# Nanobody designs against ribosome-binding factor A

The target was ribosome-binding factor A from the Patescibacteria group.

Target sequence: MSKRDQRLTEIIRELSAIFFSRQSNRQSLITVTAVESRERGGKAIILITVLPEDQEESALAFARRRLTDLRQYILENSRLGRVPFLKVMIDSGEKNRQKIDEIERKL

Starting nanobody, numbered sequentially along the chain: QVQLVESGGGLVQPGGRLRLSCAASGFDISIFRMQWYRQSPGTERELVAAIIVIGGDTDYGDSVKGRFTISRDNAKTTVYLEMNSLKPEDTATYYCSARIFGTDYWGRGTQVTVSS

Backbone model:
Amino acid sequence: MSKRDQRLTEIIRELSAIFFSRQSNRQSLITVTAVESRERGGKAIILITVLPEDQEESALAFARRRLTDLRQYILENSRLGRVPFLKVMIDSGEKNRQKIDEIERKL
Amino acid sequence: QVQLVESGGGLVQPGGRLRLSCAASGFDISIFRMQWYRQSPGTERELVAAIIVIGGDTDYGDSVKGRFTISRDNAKTTVYLEMNSLKPEDTATYYCSARIFGTDYWGRGTQVTVSS
Repeated sequence: MSKRDQRLTEIIRELSAIFFSRQSNRQSLITVTAVESRERGGKAIILITVLPEDQEESALAFARRRLTDLRQYILENSRLGRVPFLKVMIDSGEKNRQKIDEIERKL
Repeated sequence: QVQLVESGGGLVQPGGRLRLSCAASGFDISIFRMQWYRQSPGTERELVAAIIVIGGDTDYGDSVKGRFTISRDNAKTTVYLEMNSLKPEDTATYYCSARIFGTDYWGRGTQVTVSS
């Protein structure tokens, strides 16, 4: 991943984390865990986890509805000249790690 | 409802100092770009200083660089403009500004007059 791509994803991660922490509904907590660049910086995938887990589908739908506002927020609050196409997905890797830790703690 | 209220303007001699305050309400100043603009009669409004979210970076207009400092106090929900080494050409109405999800908000302005 290029130096430019690393800076891009760091900015998007930080601002999306702020955005969702202040804009989340009162029934769930959305945490941004990572941002991945795609298509040579033309697309950015924002990975999230949701607590409680049974609110995942609702929170993901909410987050997806807010992507236009998030894109505008990133433009206004960074030095980026362009913001890539944004997509939000559940971080399946983080969920698996949390489950493994839970199992180990019980043993 | 978003409100921005500037204060601290006044009449000051060349070489003097002033501190402008912008009391903000209705939104979280720590997560939006905050700015100071100024305008003299017959001129276009010009950017004086800005503070952004990422890294707390600041920008300044060329004519005020090294003399003015923008800052914010999140606990007091206030943005400041420290103005040092004031010159007659700094005479203007100073406006606090925020852009919140594509909408521009402006205060009413505070007058700064630098004259002997």

All structures and binding effects were computed rather than measured, and may be mistaken.

## CDR1 and its neighboring loops

The first design carried S30L, at a CDR1 serine with no steady target contact. Modeling suggested that the binder retained its affinity. Leu30 formed no lasting contact either, and the starting nanobody remained the incumbent.

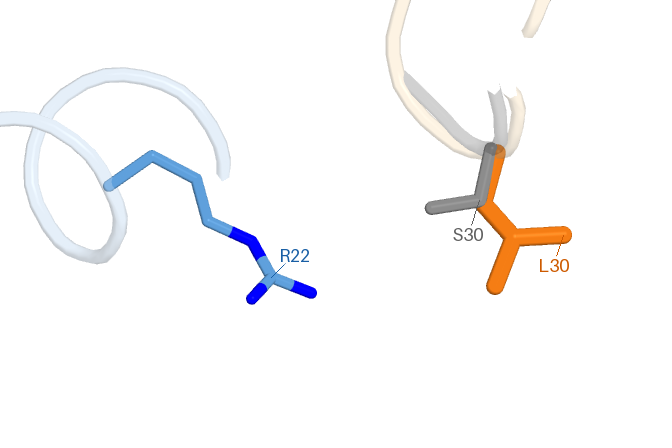
S30L near the target's Arg22, with the old side chain gray, the new one orange and target residues blue. Here and below, any dashes link polar atoms that lie close in one sampled model; the description keeps to bonds found in a majority of the models.

S30D+V53N+F101V changed that serine, the binder's Val53, which packed against target Leu15 and Asn77, and its Phe101, which lay against target Phe19, Gln23 and Tyr73. The predicted change in binding was a decrease. No reliable placement emerged, and the edits were dropped. Lost nonpolar surface at binder positions 53 and 101 was a possible cause.

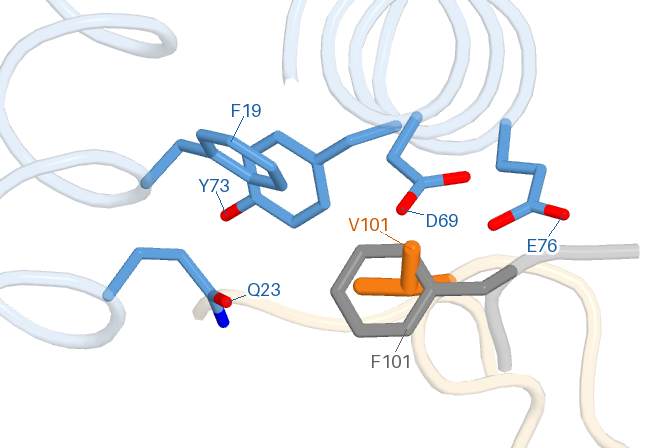
F101V with target Phe19, Gln23, Asp69, Tyr73 and Glu76.

S30A trimmed the same unengaged serine. Against the target, this design was predicted to match the incumbent, which was kept. Like leucine, alanine found no steady partner, suggesting that nonpolar side chains had little to offer here.

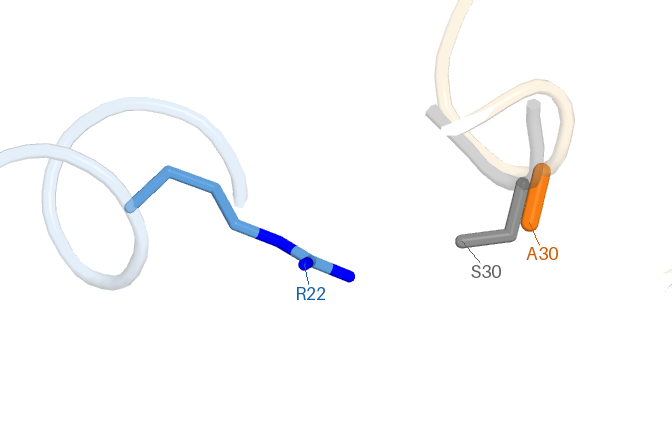
S30A near target Arg22.

I31W+V53W+T58Q replaced Val53 and two other binder residues. Ile31 had packed against target Ile18 and Arg22 and made a backbone hydrogen bond to Tyr73, while Thr58 had grazed target Arg79. Modeling suggested a large loss of affinity. The complex could not be placed with confidence and was discarded. The tryptophans may have crowded the interface, though no edit was tested alone.

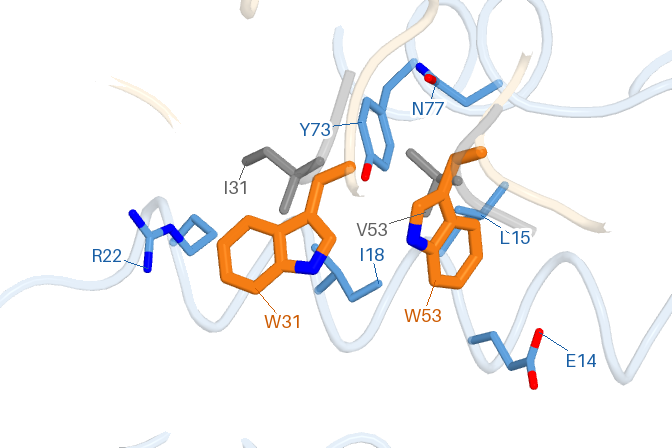
I31W+V53W with target Leu15, Ile18, Arg22, Tyr73 and Asn77.

R33N+V53M altered the binder's Arg33, whose backbone hydrogen-bonded to target Asn77, and again the valine beside target Leu15. The computed change was a steep decrease in binding, and the incumbent stood. The binding geometry was uncertain. Every replacement of Val53 had accompanied a loss, hinting at a snug site, but always alongside other edits.

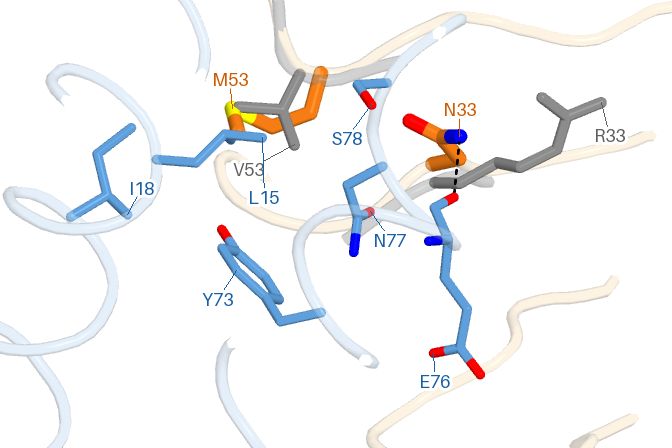
R33N+V53M with target Leu15, Ile18, Asn77 and Ser78.

## CDR3 at the target's Tyr73 and Glu76

F101L replaced the binder ring that rested on target Phe19, Gln23 and Tyr73. It was a predicted improvement and became the incumbent. Leu101 packed against target Asp69 and Tyr73, with a backbone hydrogen bond to Glu76. In CDR2, Ile52 gained contact with target Arg79, while Ile54 lost target Ser78. A smaller, still hydrophobic side chain may have let CDR3 settle closer to the helix bearing Tyr73.

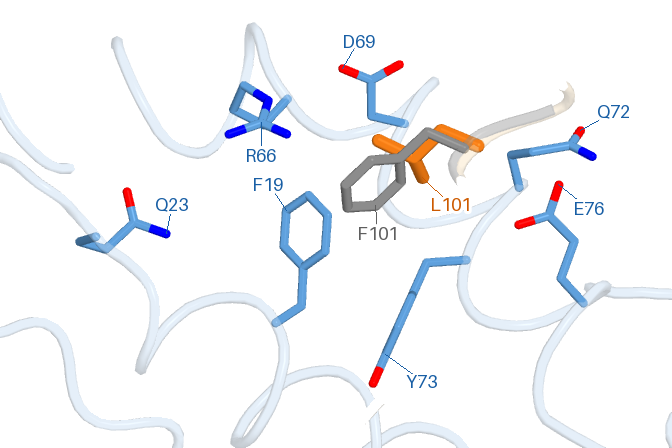
F101L with target Phe19, Gln23, Asp69, Tyr73 and Glu76.

R33N+R99D changed the binder arginines that hydrogen-bonded to target Asn77 through the backbone and packed against target Glu76, respectively. Modeling suggested that the binder lost much of its affinity, and neither edit was kept. No dependable complex was obtained. Asp99 would put a negative charge near target Glu76, a plausible repulsion, although R33N could also have contributed.

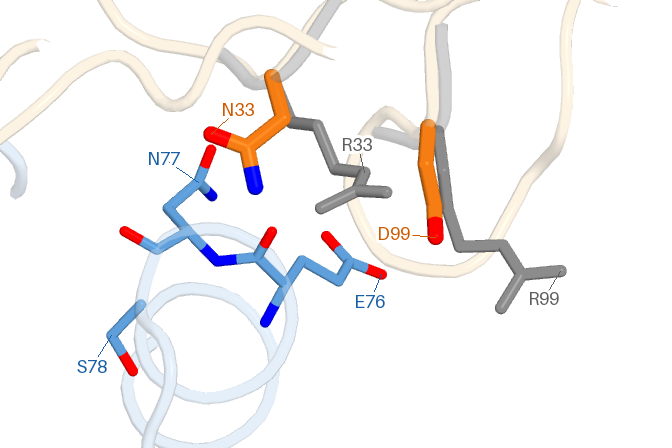
R33N+R99D laid onto the incumbent's pose, with target Glu76, Asn77 and Ser78.

## CDR2 and CDR1 along the target's first helix

I52L+I54L exchanged two CDR2 isoleucines, the former touching target Arg79 and the latter target Glu14 and Leu15. The predicted change was an increase in binding, and both edits were carried forward. Leu52 stayed against Arg79, Leu54 extended its packing to target Ile11, and the binder's Arg99 formed a salt bridge with target Glu76. Leucine branches farther from the backbone, which may have suited the Ile11–Leu15 patch.

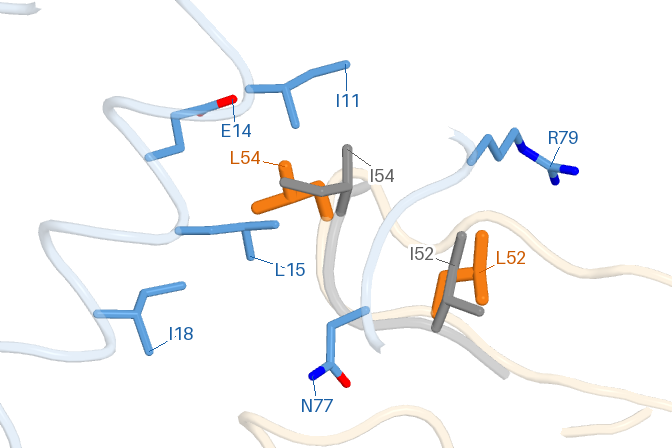
I52L+I54L with target Ile11, Glu14, Leu15 and Arg79.

I31M+F32Y+G55R changed the binder's Ile31, at target Ile18, Arg22 and Tyr73; Phe32, also against Tyr73; and Gly55, which had no steady partner. The design was a predicted advance and replaced the incumbent. Met31 packed against target Phe19, Arg22 and Tyr73 and kept the backbone hydrogen bond, while Tyr32 stayed on Tyr73. Arg55 formed a salt bridge with target Glu14, and the binder's Ser30 now hydrogen-bonded to target Arg22. Methionine's flexible reach and the new charge pair could both have helped, but their effects were not separated.

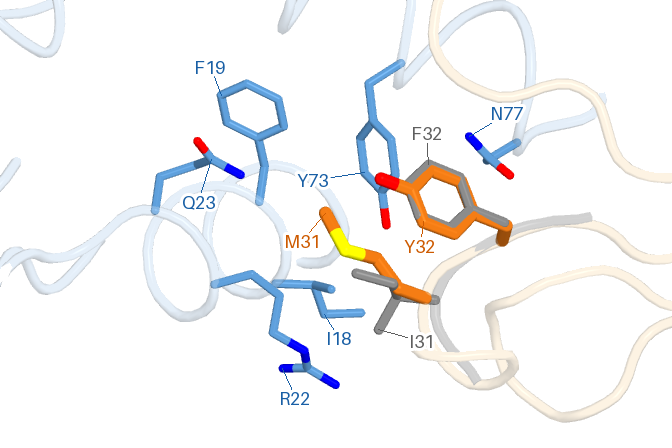
I31M+F32Y with target Ile18, Phe19, Arg22 and Tyr73.

R33G+L54F removed the binder side chain at the backbone link to target Asn77 and enlarged the leucine on target Ile11, Glu14 and Leu15. Modeling suggested a sharp fall in affinity, so the incumbent stayed. Gly33 preserved the hydrogen bond, but Phe54 left Leu15, lying against target Glu10, Ile11 and Glu14, and the binder's Arg55 lost its salt bridge. The ring may have displaced CDR2, or glycine may have loosened CDR1.

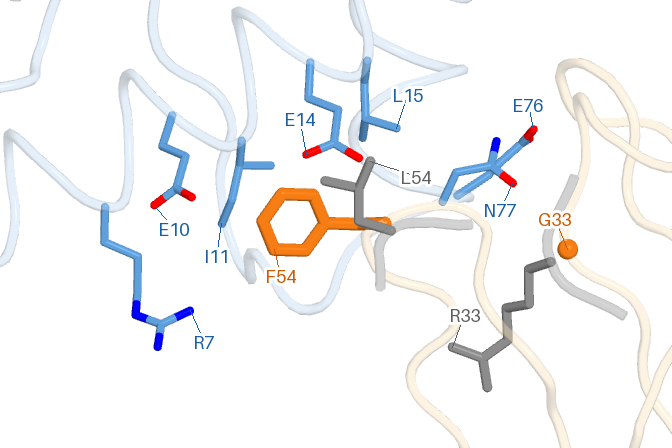
R33G+L54F with target Glu10, Ile11, Glu14, Leu15 and Asn77.

## Contacts around the target's Tyr73–Arg79 segment

Y32N+L101F altered two binder residues packed against target Tyr73, of which Leu101 also met target Asp69 and Glu76. Computed binding decreased greatly, and the pair was rejected. The binder had no well-defined placement. Phe101 reversed an earlier gain but had allowed docking in the starting design, so losing the ring at position 32 probably added to the damage.

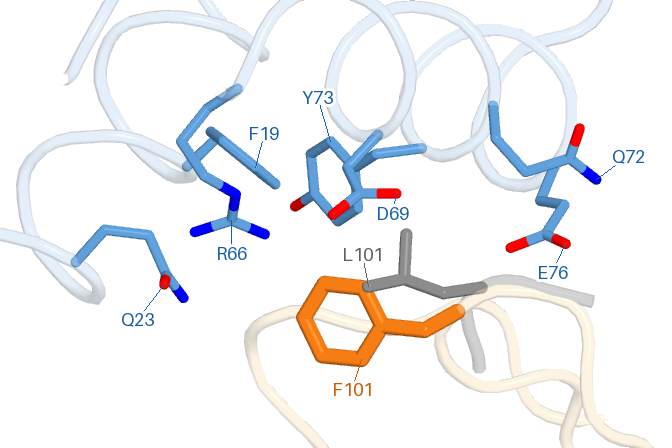
L101F laid onto the incumbent's pose, with target Phe19, Gln23, Asp69, Tyr73 and Glu76.

D57A removed a binder aspartate that lay against target Arg79 and formed a salt bridge with it. The prediction was essentially level with the incumbent, which was retained. Ala57 only brushed Arg79. The bridge appeared dispensable, perhaps because the binder's Asp59 could pair with the same arginine.

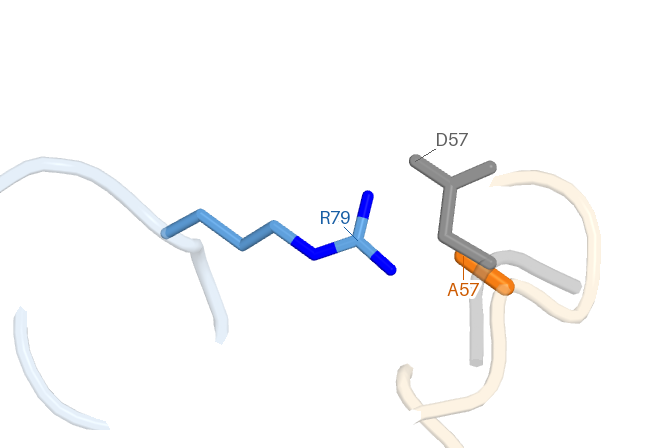
D57A beside target Arg79.

R33S shortened the binder residue whose backbone bonded to target Asn77. Modeling suggested that affinity was preserved, and the incumbent was unchanged. Ser33 kept that bond and also hydrogen-bonded to Asn77 through its side chain, without evident benefit. Arginine itself therefore seemed unnecessary, which left the roles of Asn33 and Gly33 in earlier losses unresolved.

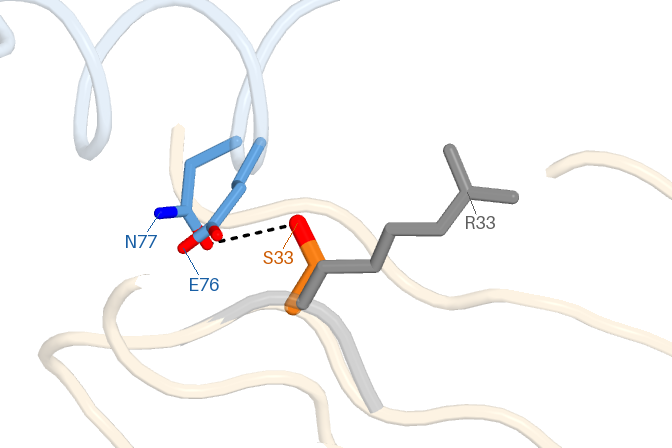
R33S with target Glu76 and Asn77.

Y32N+L52I replaced the binder's ring on target Tyr73 and its leucine against target Ser78 and Arg79. The predicted change was a large decrease, and the edits were set aside. No trustworthy arrangement was found. Ile52 had been tolerated in earlier incumbents, whereas both designs with Asn32 fared badly, pointing to lost aromatic packing without proving it.

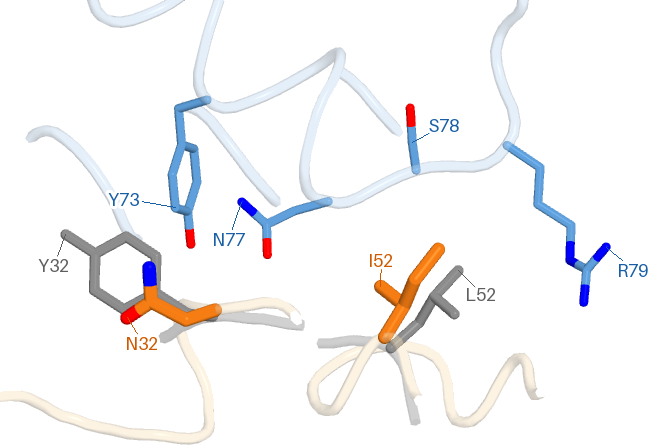
Y32N+L52I with target Tyr73, Ser78 and Arg79.

R99K changed the binder arginine resting on target Glu76. The design was predicted to be on a par with the incumbent and was not adopted. Lys99 packed against the same glutamate, suggesting that either long, positive side chain suited this acidic site.

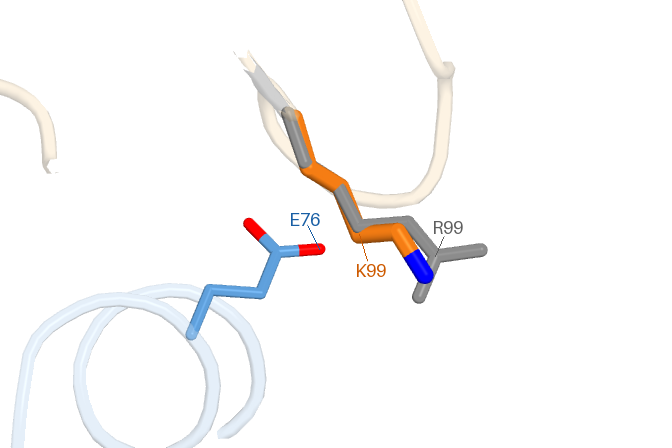
R99K beside target Glu76.

D28N+L54F+R99L changed the binder's Asp28, salt-bridged to target Arg22; Leu54, on target Ile11, Glu14 and Leu15; and Arg99, against target Glu76. Modeling suggested a severe loss of affinity, and the incumbent held. Its successor candidate could not be docked reliably. Removing complementary charges and again enlarging position 54 were plausible causes that could not be told apart.

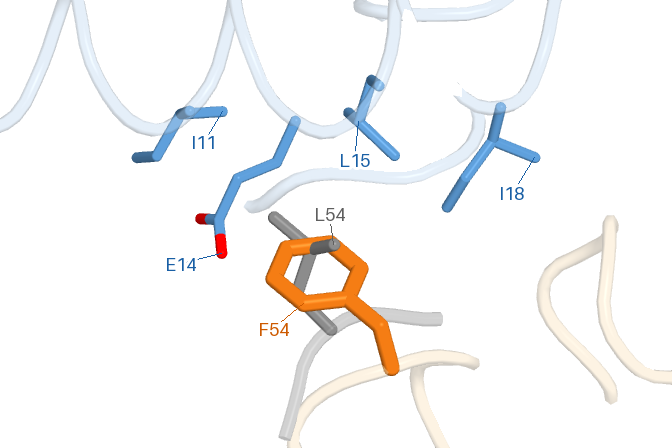
L54F laid onto the incumbent's pose, with target Ile11, Glu14, Leu15 and Ile18.

## The whole interface

The best design carried I31M+F32Y+I52L+I54L+G55R+F101L. It was predicted to bind far better than the starting nanobody, with a confidently modeled interface.

Final sequence: QVQLVESGGGLVQPGGRLRLSCAASGFDISMYRMQWYRQSPGTERELVAAILVLRGDTDYGDSVKGRFTISRDNAKTTVYLEMNSLKPEDTATYYCSARILGTDYWGRGTQVTVSS

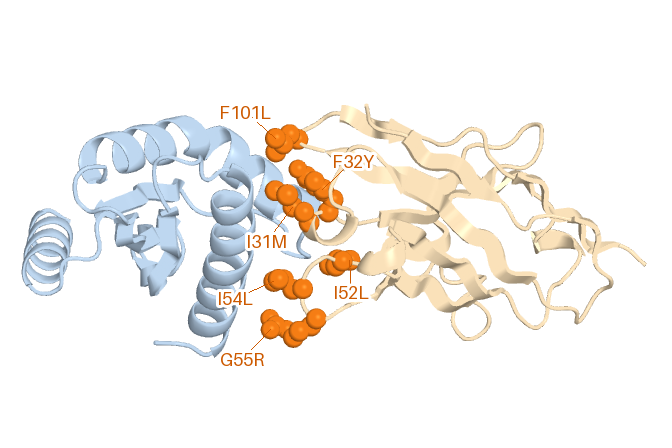
The final complex, with the target pale blue, the binder pale orange and side chains that differ from the start as orange spheres.

The predictions favored moderately sized hydrophobic side chains against the target's helices. Binder Met31, an aromatic residue at 32 and Leu101 surrounded target Tyr73, with F101L the only gain traced to a single edit. In CDR2, Val53 and Leu54 covered target Leu15, and Leu52 lay against target Ser78 and Arg79. Backbone hydrogen bonds tied binder positions 31, 33, 58, 101 and 102 to the target's Tyr73–Arg79 segment.

The favored designs also matched the target's charges: binder Asp28 faced Arg22, Arg55 faced Glu14, Asp59 faced Arg79, and arginine or lysine at 99 faced Glu76. The binder tolerated alanine at 57, serine at 33 and, in the starting design, alanine or leucine at 30.

The predictions argued against replacing binder Val53, bulky rings at 31 and 54, asparagine at 32 or 33, glycine at 33, and removing the charge at 28 or the positive charge at 99. These cautions all came from combined edits and remained tentative for any one position.